The target was the tRNA threonylcarbamoyladenosine biosynthesis protein TsaE, from the canis group.

Target sequence: MLQFKYSSVDLVFLEKLARFIALGLKKGDSISLVGDLGVGKTTFVRFLVHALAPCEDVGSPTFSIINEYHSNKFTIYHIDLYRINSLREVYDLGIESICDDGVGIIEWPDLLNDILDFNLKINIKYSTKENLRDVEVFIKDDDKCGIFESFVSSN

Starting minibinder, 78 residues: MSERERRFVFSTTFSAGGISFEVFAEARSEGEFERQIAIALFHLELFSEFFASPEEAEELRKRFREAFRESKEKAERQ

Backbone model:
């Protein structure tokens, strides 16, 4: 298990972290994204998507449930389960197979904790000042974590 | 014969400019642990641009290497 914790970071740091993570993603990867309403989860996803697909408009998927963004490498599925109450609804939406076909970024991931083995888990919390955040990143420790290899590899 | 499971554990924390950075790594093999530490060193290089002088960054790299060596020695004694 590999874990990082960053305390009292600003938006510039969050953007650099998101871009770093984005460069290491590959098809089949999944990200669990946890944090309170308004903490900046959609802003973080916007930074991540823009690193791979800069022309996409990134909005919150709270009501649409799934937003898709197309990059040269794979499709990014931004998913919000806040309004979803059962595993049946998850299966009816095809969420498990969607994450296999591209990259899944899941807000409010509790229903999926027993279904998906998340490659990254990210928790964003308010810090002591309004514009600052505390961020925890958990990286799955196995041969399937390609973030380092993908980053070193240049076309 | 079952051999005892080896555990490699690394933990460090540093602070600069009002920001703190904590790393925790745990693995069951030396190869996995070395990959984790390489990733952590890369993250340190990225973030030291914001939070550390060249001297602080070099000291932090030395701390990582020392802690890595100590963690390997501890695992060898198990």
């Amino acid at each position: 298990m590999l874990q990082f914790k960053y305390s009292s970071v600003d938006l510039v740091f969050l953007e650099k972290l998101a871009r770093f993570i984005a460069l290491g993603l590959k098809k089949g990867d999944s990200i669990s994204l946890v944090g309170d309403l308004g903490v900046g989860k959609t802003t973080f996803v916007r930074f991540l998507v823009h690193a791979l697909a800069p022309c996409e408009d990134v909005g919150s998927p709270t009501f649409s449930i799934i937003n898709e963004y197309h990059s040269n490498k794979f499709t990014i599925y931004h998913i919000d389960l806040y309004r979803i109450n059962s595993l049946r609804e998850v299966y009816d939406l095809g969420i498990e197979s969607i994450c296999d076909d591209g990259v899944g970024i899941i807000e409010w991931p509790d229903l999926l904790n027993d279904i998906l083995d998340f490659n990254l888990k990210i928790n964003i919390k308010y810090s002591t000042k309004e514009n600052l955040r505390d961020v925890e990143v958990f990286i799955k420790d196995d041969d399937k974590c390609g973030i380092f290899e993908s980053f070193v590899s240049s076309n | 014969m079952s051999e005892r499971e080896r555990r490699f554990v690394f933990s460090t924390t540093f602070s600069a400019g009002g920001i703190s950075f904590e790393v925790f790594a745990e693995a069951r093999s030396e190869g996995e642990f070395e990959r984790q530490i390489a990733i952590a060193l890369f993250h340190l290089e990225l973030f030291s641009e914001f939070f550390a002088s060249p001297e602080e960054a070099e000291e932090l790299r030395k701390r990582f290497r020392e802690a890595f060596r100590e963690s390997k020695e501890k695992a060898e004694r198990q």

Every structure and every effect on binding described here was computed, not measured in an experiment.

The first design changed binder His43 to Ile, which left the predicted stability of the complex about the same. From the binder's first helix, the histidine had rested against target Phe4 and Phe20 and hydrogen-bonded to Tyr6. Isoleucine kept both phenylalanine contacts without the hydrogen bond, suggesting that packing mattered more here. The starting design remained the running best.

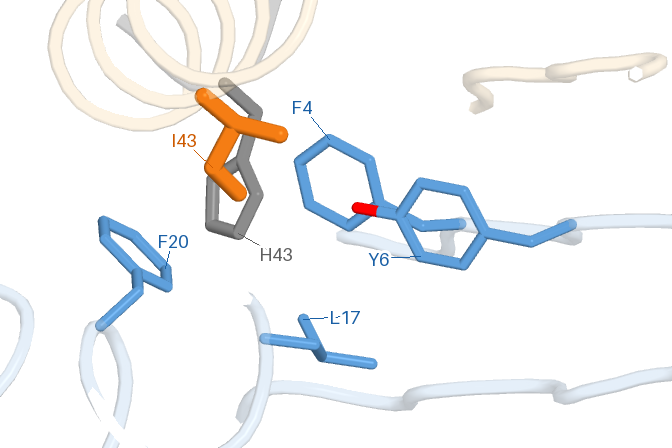
Binder His43 to Ile, with the old side chain in gray, the new one in orange, and target Phe4, Tyr6, Leu17 and Phe20 in blue. Here and below, any dashes link polar atoms that lie close in one sampled model; some don't hold up in repeat predictions, and the text doesn't count them.

Binder Phe24 to Trp gave no real change in predicted binding. This residue of the second strand kept its backbone hydrogen bond to target Gln3 but lost its packing against Met1, while a few contacts shifted along the binder's first helix. The backbone pairing probably counted for more than the choice of ring.

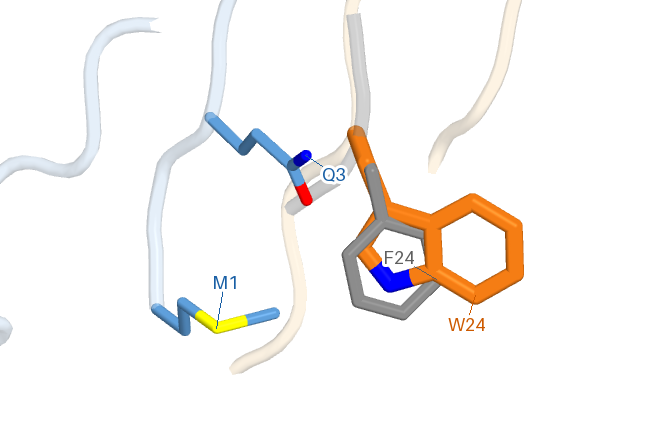
Binder Phe24 to Trp, with target Met1 and Gln3.

As far as modelled binding went, binder Ala67 to Gly was neutral. The position lay in the second helix, where neither residue made lasting contact with the target. Glycine tends to loosen a helix, but no such cost was apparent.

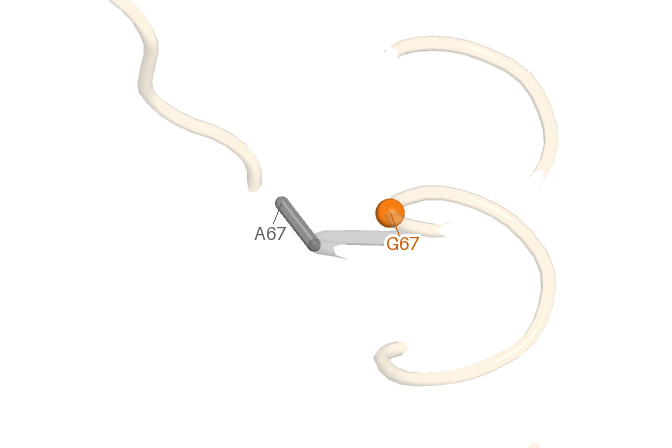
Binder Ala67 to Gly, with no target residue near enough to be drawn.

Phe47 to Arg, in the binder's first helix, weakened predicted binding. The phenylalanine had lain against target Tyr6 and Phe13, and arginine held on to only Tyr6. A flexible, charged side chain was probably a poor substitute for a ring on this aromatic patch.

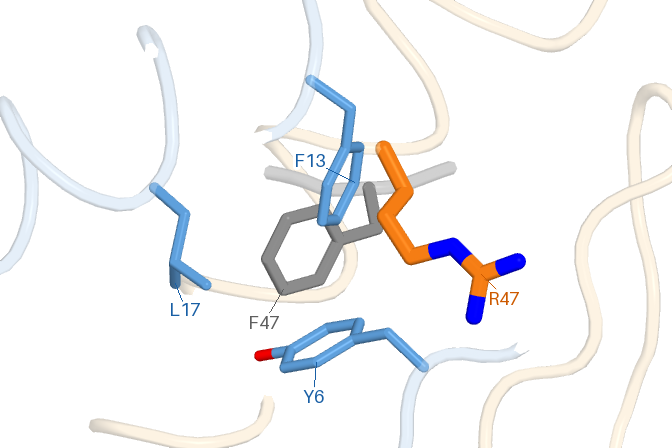
Binder Phe47 to Arg, with target Tyr6, Phe13 and Leu17.

Binder Ala25 to Trp greatly destabilized the modelled complex. The alanine, on the second strand, had only grazed target Met1 and Leu2. With tryptophan the binder could not be placed reliably, so there were no new contacts to interpret. A likely explanation was a lack of room for so large a ring.

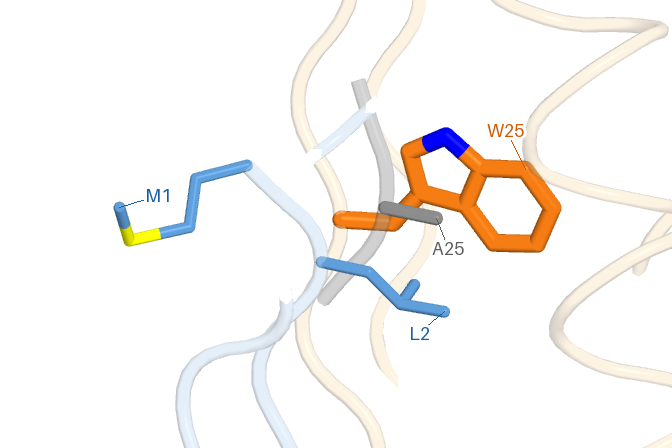
Binder Ala25 to Trp, with target Met1 and Leu2.

Gln36 to Ile, in the binder's first helix, gave a design expected to bind about as well as the running best. Glutamine had touched target Leu2 and Asp141 and hydrogen-bonded to the aspartate, whereas isoleucine kept only Leu2. The polar link seemed dispensable, or else a more hydrophobic contact with the leucine made up for it.

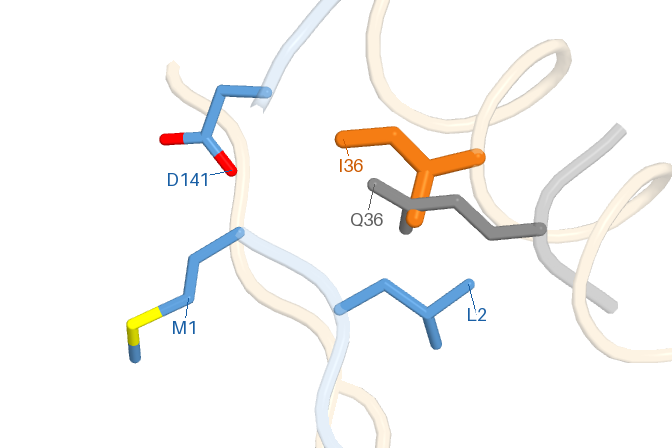
Binder Gln36 to Ile, with target Met1, Leu2 and Asp141.

For predicted binding, binder Ala27 to Glu was detrimental. Neither residue at this second-strand position engaged the target steadily, and although target Asp141 traded its packing with binder Gln36 for Glu32, the contacts did not explain the loss. Extra negative charge in the neighborhood of that aspartate may have been unfavorable.

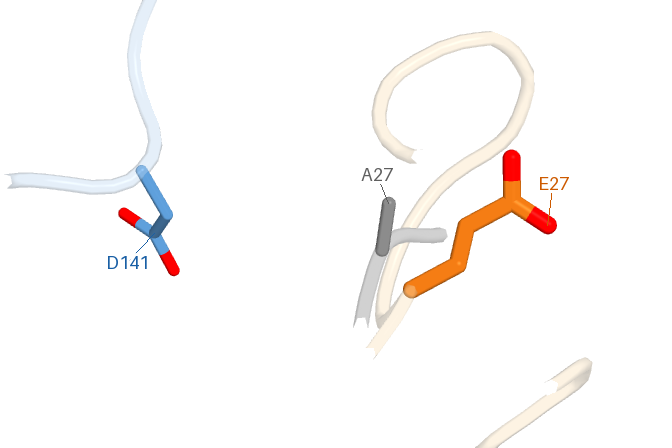
Binder Ala27 to Glu, with target Asp141.

Phe50 to Glu, in the binder's first helix, strengthened predicted binding. The phenylalanine had simply leaned on target Lys16. Glutamate preserved that contact and added a salt bridge, the likely source of the gain, since a lysine offers a charged tip as well as a hydrocarbon stem. Elsewhere, target Asp141 again packed against binder Glu32 instead of Gln36. This design became the running best, and Glu50 was carried forward.

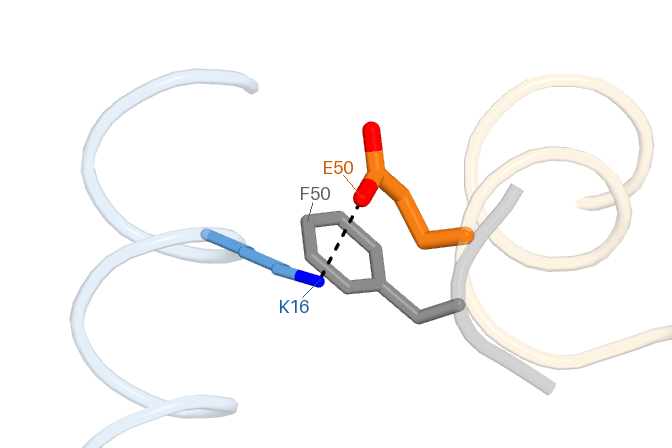
Binder Phe50 to Glu, with target Lys16 and the old binder laid onto the new pose.

On that background, binder Ser20 to Thr destabilized the modelled complex. Both residues made the same backbone hydrogen bond from the second strand to target Ser7. Threonine usually suits a strand, and the contacts offered no reason why it did worse here.

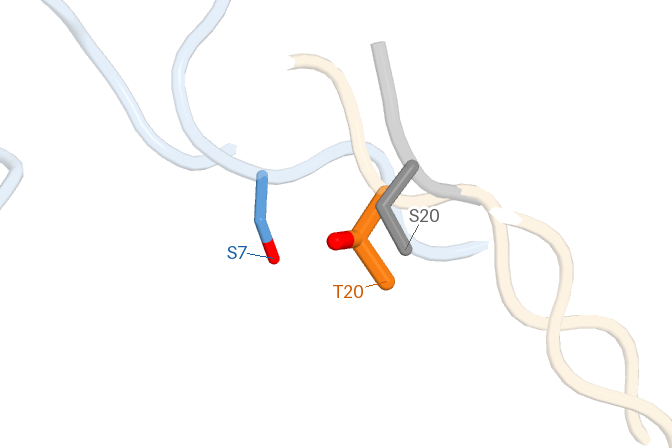
Binder Ser20 to Thr, with target Ser7.

Binder Val23 to Ile brought no appreciable change in computed binding. Either side chain reached from the second strand to target Phe4. Both are branched and hydrophobic, and the extra carbon was apparently accommodated without adding anything useful.

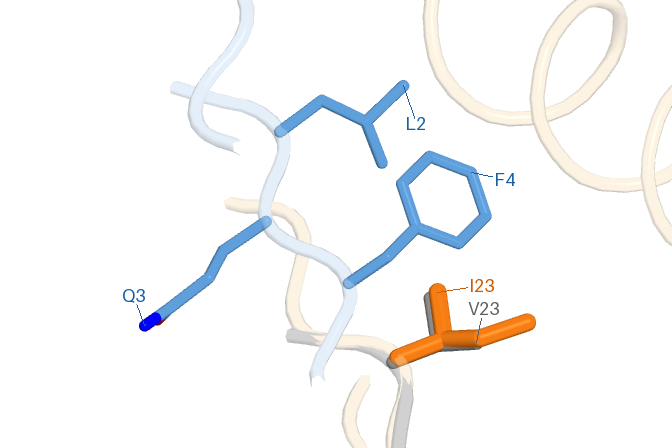
Binder Val23 to Ile, with target Leu2, Gln3 and Phe4.

In terms of expected binding, binder Phe42 to Arg was neutral. In the running best, this first-helix ring sat against target Phe151, while arginine merely brushed Asn155. Binder His43 picked up a contact with target Phe148, and binder Glu32 lost its packing against target Asp141. The ring at position 42 appeared not to be essential.

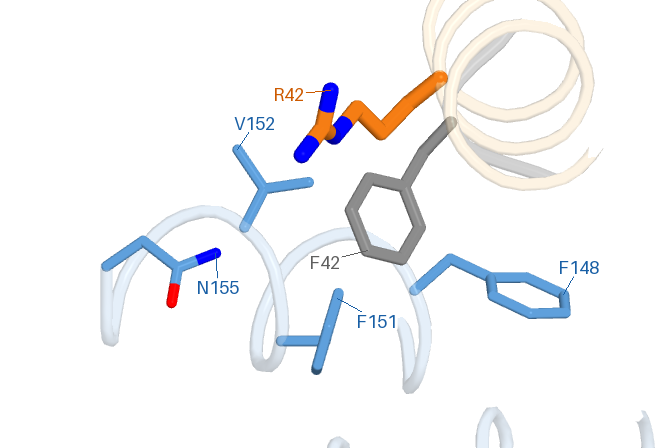
Binder Phe42 to Arg, with target Phe148, Phe151, Val152 and Asn155.

At the same binder position, Phe42 to Lys left predicted binding essentially as it was. Lysine retained the contact with target Phe151 and also reached Phe20, presumably by laying its hydrocarbon stem along the rings. The running best kept Phe42.

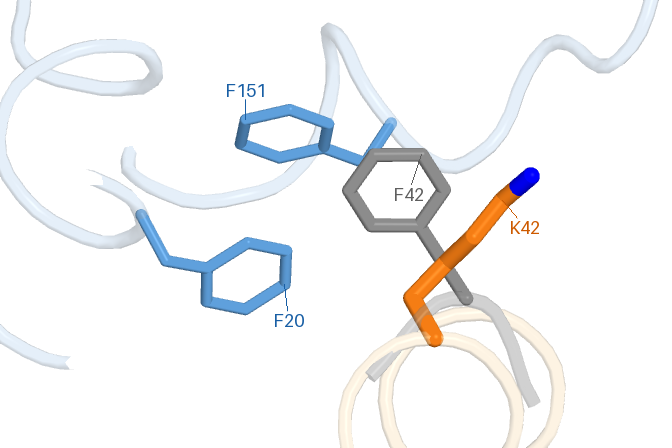
Binder Phe42 to Lys, with target Phe20 and Phe151.

Binder Ala40 to Tyr was predicted to destabilize the complex. Tyrosine, like alanine, met target Phe4 from the first helix, but binder His43 lost its own contact with that ring. New contacts from binder Phe42 to target Leu23 and from binder Phe47 to target Lys16 evidently did not compensate. The added bulk probably disturbed the close fit around target Phe4.

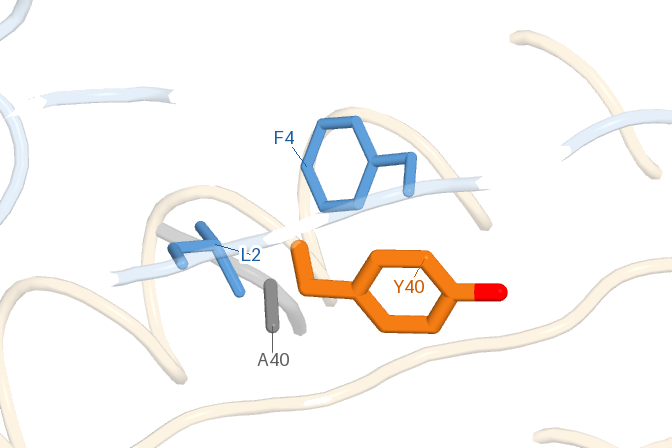
Binder Ala40 to Tyr, with target Leu2 and Phe4.

Changing binder Glu50 to Pro gave a design predicted to bind far worse. Proline lost the salt bridge to target Lys16 and scarcely reached the lysine at all. It also lacks the backbone amide hydrogen that a helix uses, so distortion of the first helix may have added to the cost.

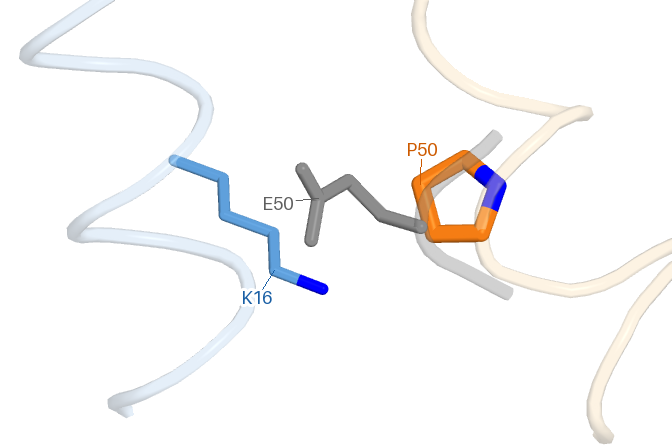
Binder Glu50 to Pro, with target Lys16.

As for modelled binding, binder Glu50 to Asp was neutral. The shorter acid kept both the packing and the salt bridge with target Lys16, supporting the idea that the negative charge was what counted. Binder Arg35 gained a salt bridge to target Asp141 and a hydrogen bond to the Asp142 backbone, and binder Gln36 met target Met1, with no net benefit. Glu50 stayed in the running best.

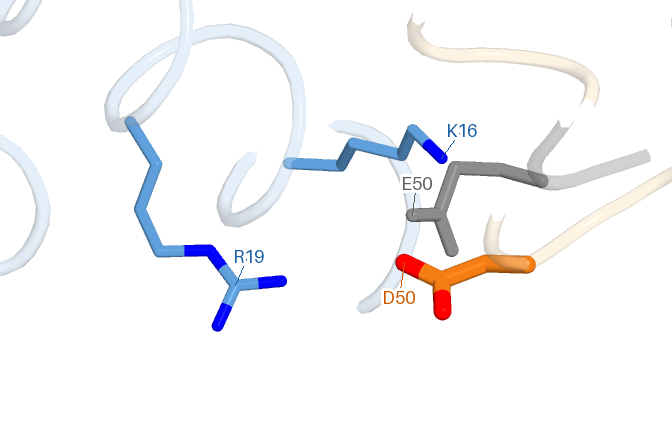
Binder Glu50 to Asp, with target Lys16 and Arg19.

Ile19 to Ala, in the binder's second strand, greatly strengthened predicted binding. Isoleucine had pressed against target Phe13, whereas alanine only skimmed Ser7, Ser8 and Val9. Binder Glu32 also lost its packing against target Asp141. These contacts alone did not explain the gain, but removing bulk may have let the partners settle together. Consistent with that, binder Leu46, Glu50 and Phe51 all lay against target Phe13 in the new model. This design became the running best.

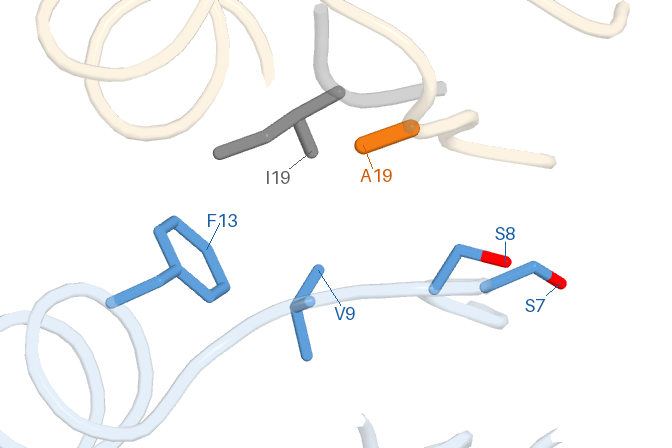
Binder Ile19 to Ala, with target Ser7, Ser8, Val9 and Phe13.

The best design overall combined Phe50 to Glu with Ile19 to Ala. It was predicted to bind far better than the start, and its interface was modelled with confidence.

Final sequence: MSERERRFVFSTTFSAGGASFEVFAEARSEGEFERQIAIALFHLELFSEEFASPEEAEELRKRFREAFRESKEKAERQ

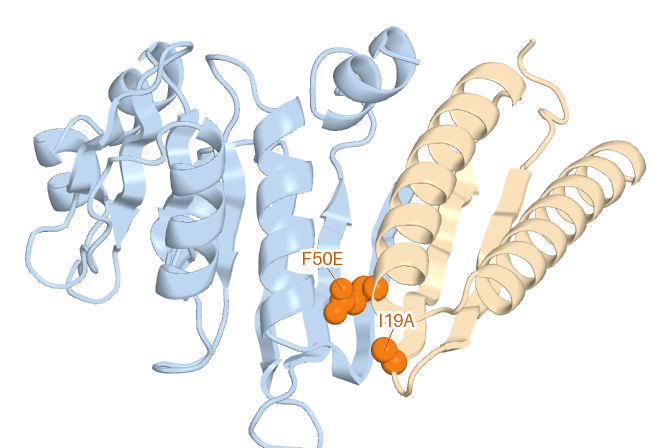
The whole final complex, with the target in pale blue, the binder in pale orange, and the side chains from Ile19 to Ala and Phe50 to Glu as orange spheres.

The predictions favored a binder that paired a strand with the target's N-terminal strand and laid a helix over the adjoining hydrophobic surface. Binder Ser20, Glu22, Phe24 and Glu26 made backbone hydrogen bonds to target Ser7, Lys5, Gln3 and Met1, respectively. Between them, binder Phe21 covered target Phe4 and Tyr6, and either valine or isoleucine served at binder position 23. Elsewhere on that strand, smaller side chains were preferred: alanine at 19, 25 and 27, and serine over threonine at 20.

Along the helix, binder Ile39, Ala40 and His43 gathered around target Phe4, while binder Leu46, Phe47 and Phe51 covered the patch containing target Tyr6, Phe13 and Phe20. The models favored a small residue at binder position 40, a ring over a positive charge at 47, and an acid at 50, either glutamate or aspartate, to pair with target Lys16. Binder positions 24, 36, 42 and 43 tolerated the replacements tried, while the roles of 21, 22, 26, 39, 46 and 51 rested on modelled contacts alone. What the predictions argued against was bulk at binder positions 19, 25 and 40, threonine at 20, glutamate at 27, arginine at 47 and proline at 50.